The target was a phBC6A51 family helix-turn-helix protein from Bacillaceae.

Target sequence: MAEITLSELKARLSADQLRAAELLVANDYAGKAKKSYQEISDELGMSVRTLYNWRQEPDFIRYCAWISETKLDAF

Starting nanobody, numbered sequentially along the chain: QVQLVESGGGLVQPGGRLRLSCAASGFTSNIKLMQWYRQSPGTERELVAAILMRTGVTDYGDSVKGRFTISRDNAKTTVYLEMNSLKPEDTATYYCSARQNGRQYWGRGTQVTVSS

The two are predicted to dock like this:
């Protein structure tokens, strides 16, 4: 994959995608409090199918990986 | 045993260019994140640049944006820091760091001195 800055990557994603990525990554580390994709999609006001589709898109995957590797100290 | 080895530091004039390298070895699985930090005497260690090794997402400290570029060579498990338009304020020991499995590993550092 070609290099991309975080700023450029975020500019290619919608505000909803950015918010969803934060919730999905935080959920991966929630342990017993882990929510289903349906619960997360309800919080976001969108379909669960939308979340599954986004998890297959390269830019969304890249942003989730960034969050997971750089900001996950608290969960 | 895990090892990070920096190279490419030296003495350079203001406005000059240097390229740092950091070679990683001894890791049992793929390194996910590599970073460059720097530290001057009497200051806290400062993040300079970061790259996700698999995805190529990069980020930079504000003081070096537009002048420094981090890049990777996954075949060699190596990262580079291309340093352009160097200023006396860039004088520091530069440290390579790798994050794997929740642990952070550090190299011994390489000195960069920007002076007439």
């Amino acid at each position: 994959m070609a290099e991309i800055t975080l700023s450029e990557l975020k500019a290619r994603l919608s505000a909803d995608q950015l918010r969803a990525a934060e919730l999905l990554v935080a959920n991966d580390y929630a342990g017993k409090a882990k929510k289903s994709y349906q619960e997360i999609s309800d919080e976001l006001g969108m379909s669960v199918r939308t979340l599954y589709n986004w998890r297959q898109e390269p830019d969304f995957i890249r942003y989730c990986a960034w969050i997971s590797e750089t900001k996950l100290d608290a969960f | 045993q895990v090892q990070l080895v920096e190279s490419g530091g030296g003495l350079v004039q203001p406005g000059g260019r240097l390229r740092l390298s950091c070679a990683a070895s001894g890791f049992t699985s793929n390194i996910k994140l590599m970073q460059w930090y720097r530290q001057s005497p009497g200051t806290e260690r400062e993040l300079v640049a970061a790259i996700l090794m698999r995805t190529g997402v990069t980020d930079y400290g504000d003081s070096v944006k537009g002048r420094f570029t981090i890049s990777r060579d996954n075949a060699k498990t190596t990262v580079y820091l291309e340093m352009n338009s160097l200023k006396p304020e860039d004088t520091a020991t530069y440290y390579c760091s790798a994050r794997q499995n929740g642990r952070q590993y550090w190299g011994r550092g390489t000195q960069v001195t920007v002076s007439s």

Every structure here was computed, as was every verdict on whether binding improved, worsened or held steady, and none was measured.

The first round tried L52N in the nanobody's CDR2, where Leu52 rested against the target's Ala65, Trp66 and Glu69. The substitution was predicted to be harmful. Asn52 kept touching Trp66 and hydrogen-bonded to Glu69, but it lost Ala65, and the salt bridge from the binder's Lys32 to Glu69 disappeared. A polar amide was probably a poor replacement for leucine's hydrocarbon against this helix.

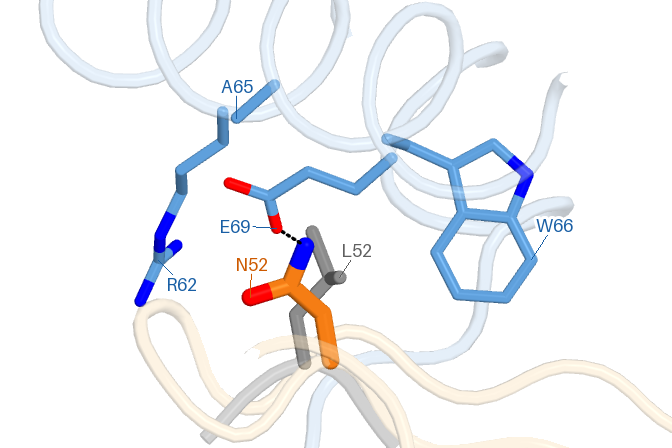
L52N beside Arg62, Ala65, Trp66 and Glu69, with the old side chain in gray, the new one in orange and target residues in blue. In every panel, a dashed line is a polar contact in that particular model; a bond that most other predictions lack is treated as absent in the text.

Next came R99Y in CDR3, replacing an arginine that hydrogen-bonded to the backbone of the target's Glu69. The result was a large predicted loss, with no reliable model of the complex. A rigid, uncharged ring may have been unable to stand in for a flexible, positive side chain near an acidic part of the target.

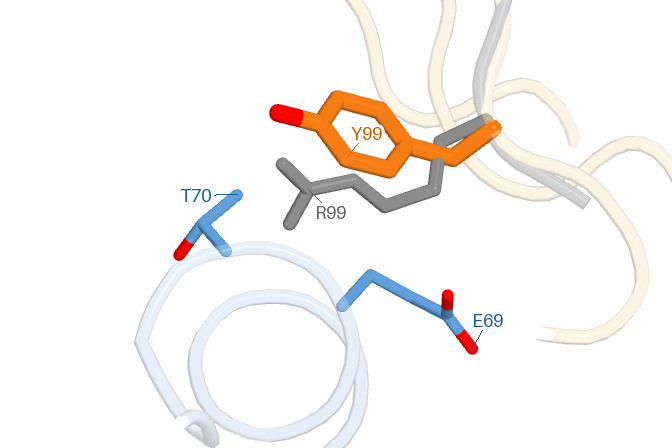
R99Y laid onto the template's pose, near the target's Glu69 and Thr70.

L52I revisited the leucine lying on the target's Ala65, Trp66 and Glu69. This was predicted to be harmless, though with no advantage, so the starting design remained the template. Ile52 gave up Ala65 but still met Trp66 and Glu69, and the Lys32 salt bridge survived. Keeping a hydrophobic side chain of the same size seemed to be enough.

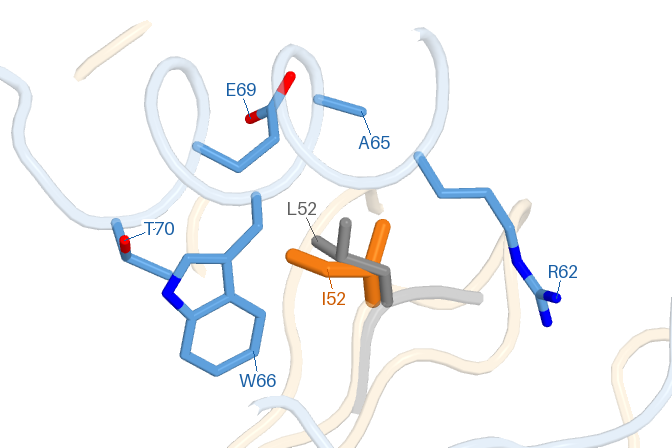
L52I with the target's Arg62, Ala65, Trp66, Glu69 and Thr70.

In round four, D59Y changed a CDR2 aspartate that sat against the target's Leu6 and Trp66. It was predicted to be severely damaging, and the nanobody no longer had a credible placement. Although an aromatic ring might seem suited to such hydrophobic neighbors, tyrosine may have been too bulky, or the carboxylate may have had a role the contacts did not reveal.

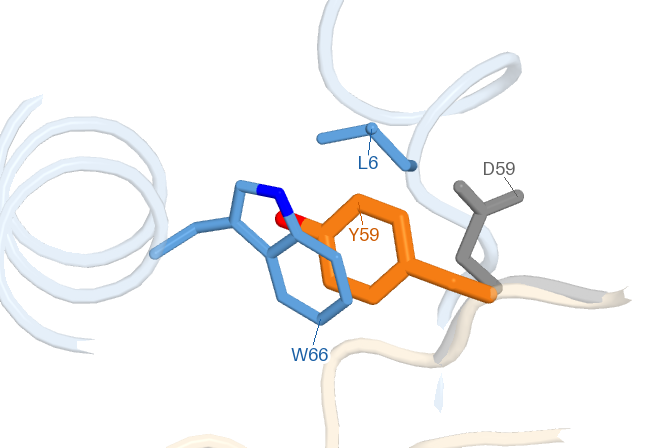
D59Y overlaid on the template's pose, beside the target's Leu6 and Trp66.

L52V/D59V then altered both the leucine on the target's Ala65, Trp66 and Glu69 and the aspartate on Leu6 and Trp66. A large predicted loss followed, and the binding mode became uncertain. Neither substitution could be blamed individually, but both positions bordered Trp66, so the pair may have disturbed the fit around that ring.

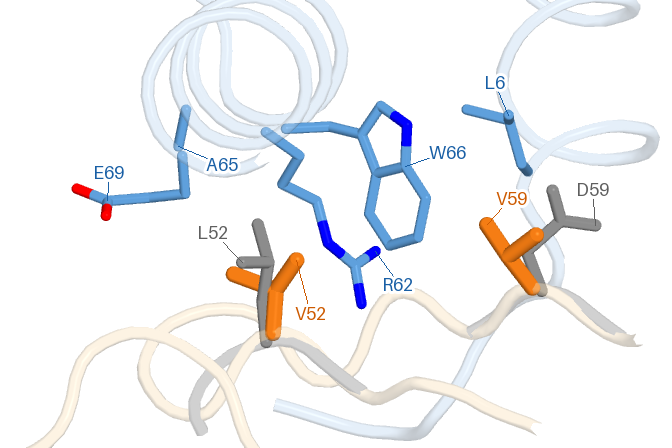
L52V/D59V placed on the template's pose, with the target's Leu6, Arg62, Ala65, Trp66 and Glu69.

Round six combined K32R/D59L. Lys32, in CDR1, lay against the target's Glu69 and formed a salt bridge with it, while Asp59 touched Leu6 and Trp66. The pair was predicted to be very harmful and gave no dependable structure of the complex. Since arginine preserved the positive charge, suspicion fell more naturally on losing Asp59, though the two effects were not separated.

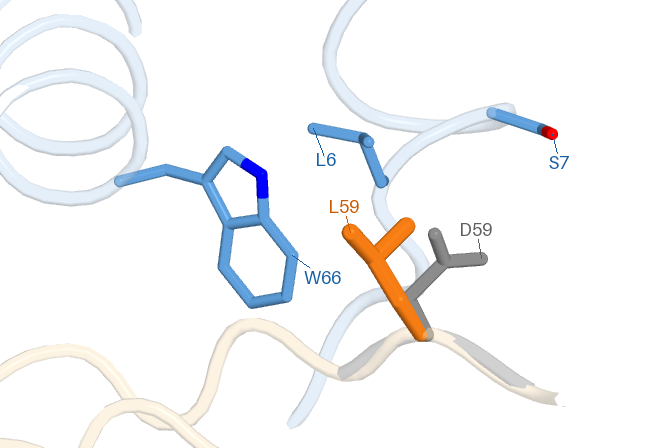
D59L superimposed on the template's pose, near the target's Leu6, Ser7 and Trp66.

With L52Q, glutamine took the place of the leucine contacting the target's Ala65, Trp66 and Glu69. The outcome was a predicted loss. Gln52 reached all of those residues and added hydrogen bonds to Glu69 and the Ala65 backbone, but the Lys32 salt bridge vanished, as it had with asparagine. Both amides may have competed with the lysine for Glu69, and extra hydrogen bonds evidently did not make up for a less hydrophobic contact.

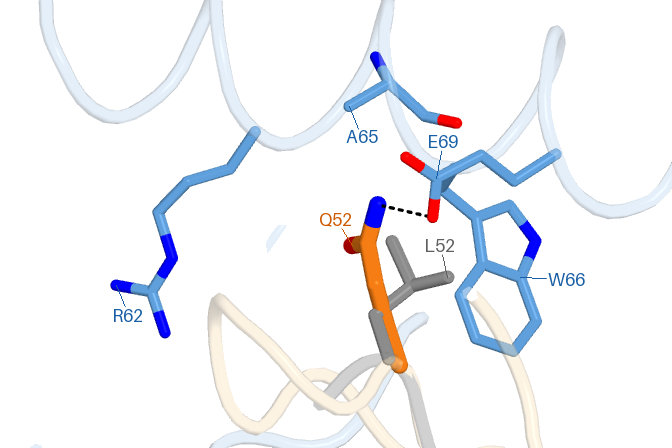
L52Q next to the target's Arg62, Ala65, Trp66 and Glu69.

R99E reversed the charge of the arginine that bonded to the backbone of the target's Glu69. This was predicted to be highly damaging, leaving no trustworthy pose. Glutamate could not donate that hydrogen bond, and it was probably repelled by the target's Glu69 and Asp73.

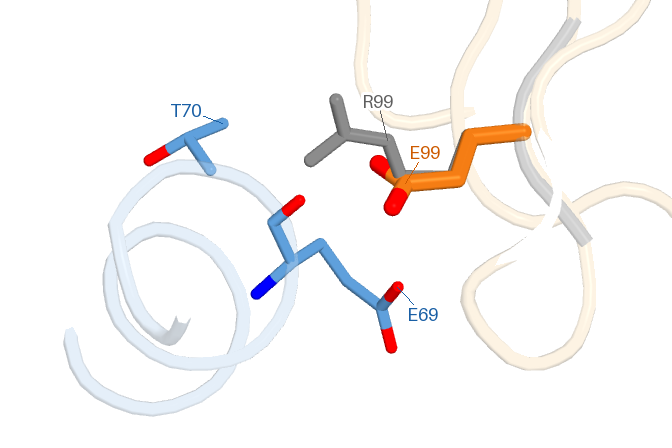
R99E set onto the template's pose, beside the target's Glu69 and Thr70.

In round nine, T58G removed the side chain of a CDR2 residue whose backbone hydrogen-bonded to the backbone of the target's Ile4 and Leu6. The substitution was predicted to be harmful. Those bonds persisted, but the binder's Thr55 lost its hydrogen bond to Arg62, and its Arg72 lost one to Met1. Glycine's flexibility may have loosened the segment that paired with the target's N-terminus.

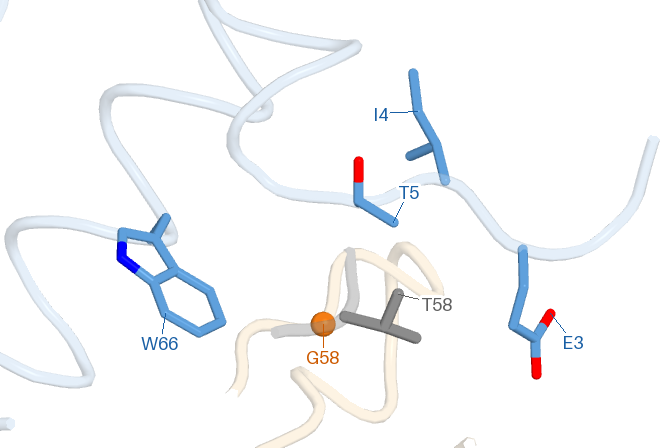
T58G with the target's Glu3, Ile4, Thr5 and Trp66.

A50L/D59L followed, changing a CDR2 alanine that only grazed the target's Trp66 along with the aspartate on Leu6 and Trp66. The predicted loss was large, and no convincing complex emerged. Leu50 may have crowded the tryptophan, but every variant lacking Asp59 had fared this badly, so the alanine's part remained unclear.

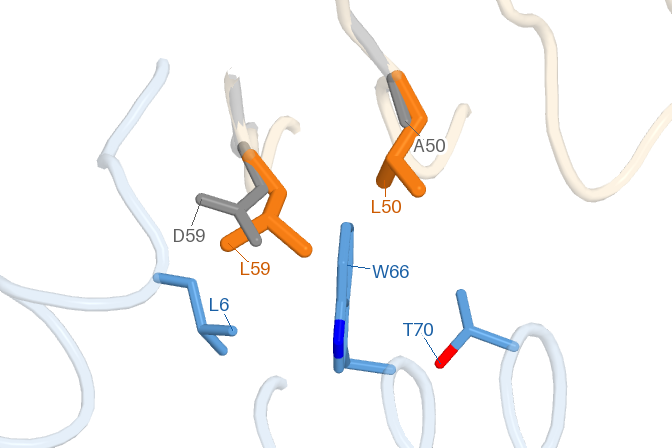
A50L/D59L laid onto the template's pose, with the target's Leu6, Trp66 and Thr70.

Round eleven tried Q104R at a CDR3 glutamine with no consistent target contact. It brought a predicted gain and became the new template. Arg104 formed a salt bridge with the target's Asp73, suggesting that a long, positive side chain could reach an acidic partner that glutamine had left unused.

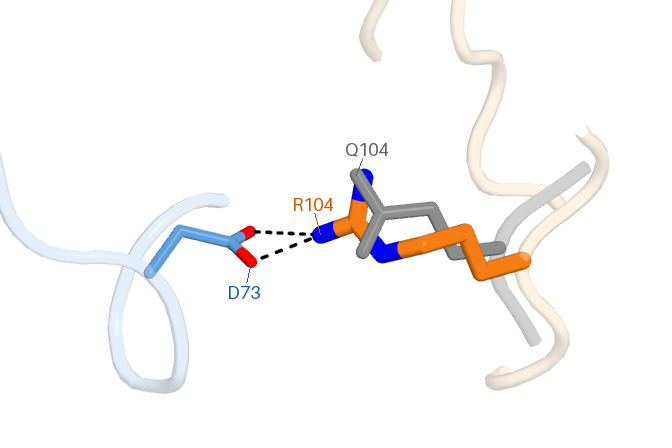
Q104R and the target's Asp73.

On that template, T55E replaced a CDR2 threonine that leaned on the target's Arg62 and hydrogen-bonded to it through the backbone. This was predicted to be advantageous and was carried forward. Glu55 kept those interactions and also reached Ala65, while the binder's Val57 gained contact with Arg62 and its Leu33 with Glu69. In exchange, the Arg104 salt bridge dropped out of this model, as did contacts from Leu47 and Asp59 to the target's Phe75. Closer packing on the helix was a plausible explanation, perhaps aided by a negative charge near Arg62, although no salt bridge appeared there.

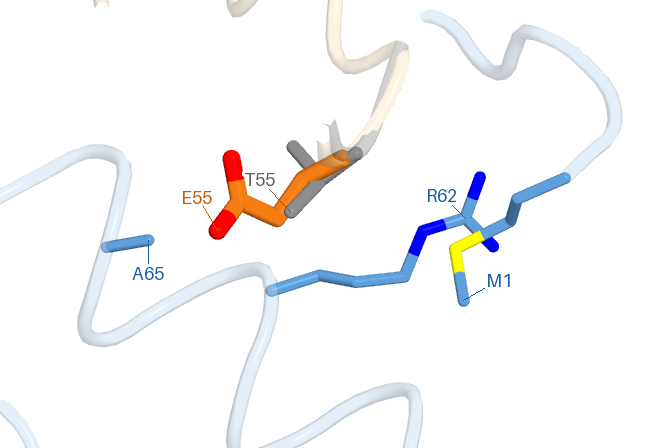
T55E near the target's Met1, Arg62 and Ala65.

N30D changed a CDR1 asparagine that made no lasting contact with the target. The substitution was predicted to be tolerated, and the template stayed as it was. Asp30 also stood clear of the target, which probably explained why its charge mattered so little.

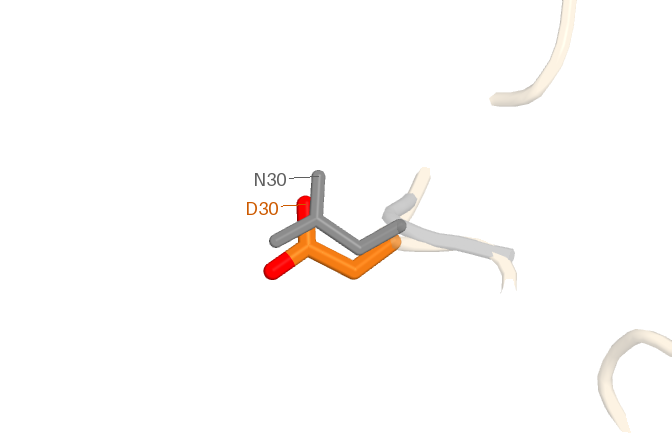
N30D, with no target residue close enough to be drawn.

Round fourteen paired R99K/Q100A in CDR3. In the current template, Arg99 touched the target's Leu72 and formed a salt bridge with Asp73, whereas Gln100 had no regular partner. Together the substitutions were predicted to be helpful, and both entered the template. Lys99 engaged Glu69 through a salt bridge and a hydrogen bond to that residue's backbone, while Ala100 stayed off the target. The binder's Gln35 now hydrogen-bonded to Asp73, and Leu47 and Asp59 regained Phe75. Lysine may have placed the positive charge better, but an effect of alanine on the loop could not be excluded.

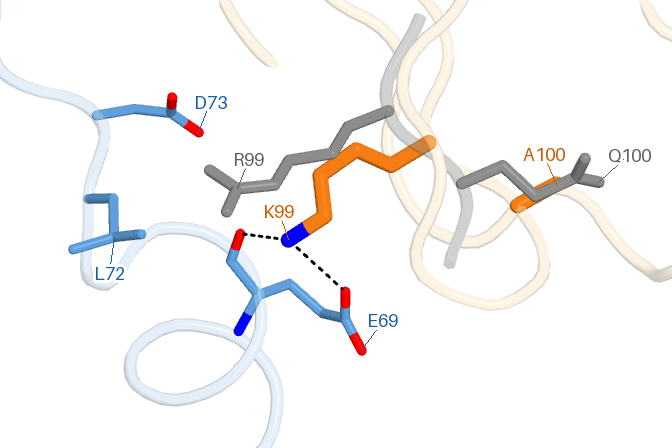
R99K/Q100A with the target's Glu69, Leu72 and Asp73.

R54S shortened a CDR2 arginine that just brushed the target's Met1. Predicted binding was essentially unchanged, and the substitution was not kept. Ser54 made similarly slight contact, consistent with a peripheral position. The Lys32 salt bridge to Glu69 was absent too, a hint that its loss alone did not explain the results for the amides at position 52.

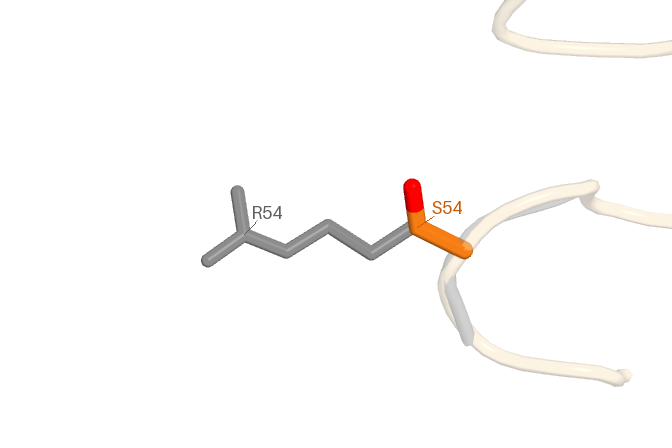
R54S, shown without target residues because none lay near enough.

T58F put an aromatic ring on the threonine whose backbone paired with the target's Ile4 and Leu6, and which also made a further hydrogen bond to Ile4. It was predicted to be harmless but offered no gain, leaving the template unchanged. Phe58 preserved the backbone pairing and lay across Glu3, Ile4 and Thr5, while the binder's Ile51 and Arg72 lost some of their hold on Glu3 and Met1. The new packing and the lost contacts may have roughly canceled.

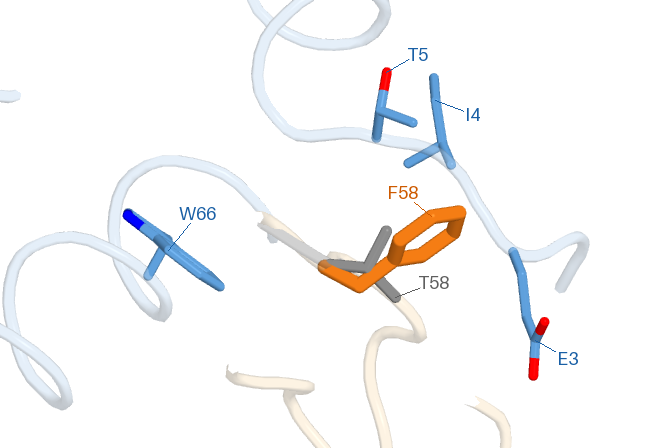
T58F beside the target's Glu3, Ile4, Thr5 and Trp66.

The best design overall came from round fourteen and carried T55E/R99K/Q100A/Q104R. It showed a large predicted gain over the start, with a confidently modelled interface that included the salt bridge from Arg104 to the target's Asp73.

Final nanobody: QVQLVESGGGLVQPGGRLRLSCAASGFTSNIKLMQWYRQSPGTERELVAAILMREGVTDYGDSVKGRFTISRDNAKTTVYLEMNSLKPEDTATYYCSAKANGRRYWGRGTQVTVSS

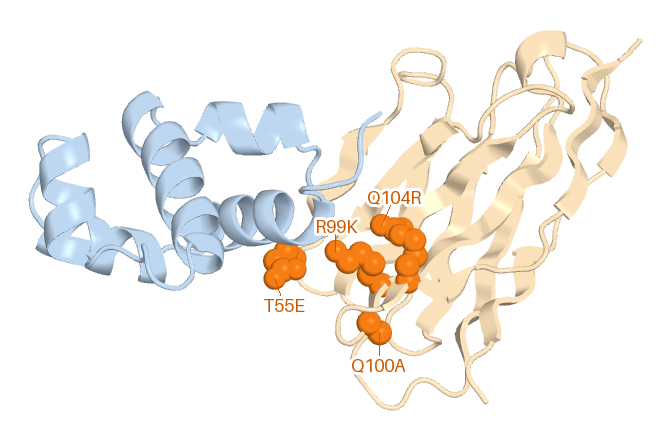
The whole final complex, with the target in pale blue, the binder in pale orange and side chains that differ from the start as orange spheres.

Taken together, the predictions favored a binder whose CDR2 backbone, at positions 56 and 58, paired with the target's Ile4 and Leu6, with framework Arg72 holding Glu3 nearby. Position 58 accepted threonine or phenylalanine but suffered with glycine. Around the target's Trp66, the preferred arrangement was Ala50, Val57, Asp59 and a hydrophobic leucine or isoleucine at 52, with Glu55 lying against the target's Arg62 and Ala65. The acidic Glu69 and Asp73 were best met by positive side chains, supplied by the binder's Lys32, Lys99 and Arg104, while positions 30 and 54 allowed some freedom. The predictions argued against amides at 52, against tyrosine or glutamate at 99, and against trading Asp59 for a hydrophobic residue, although only tyrosine was tested there on its own.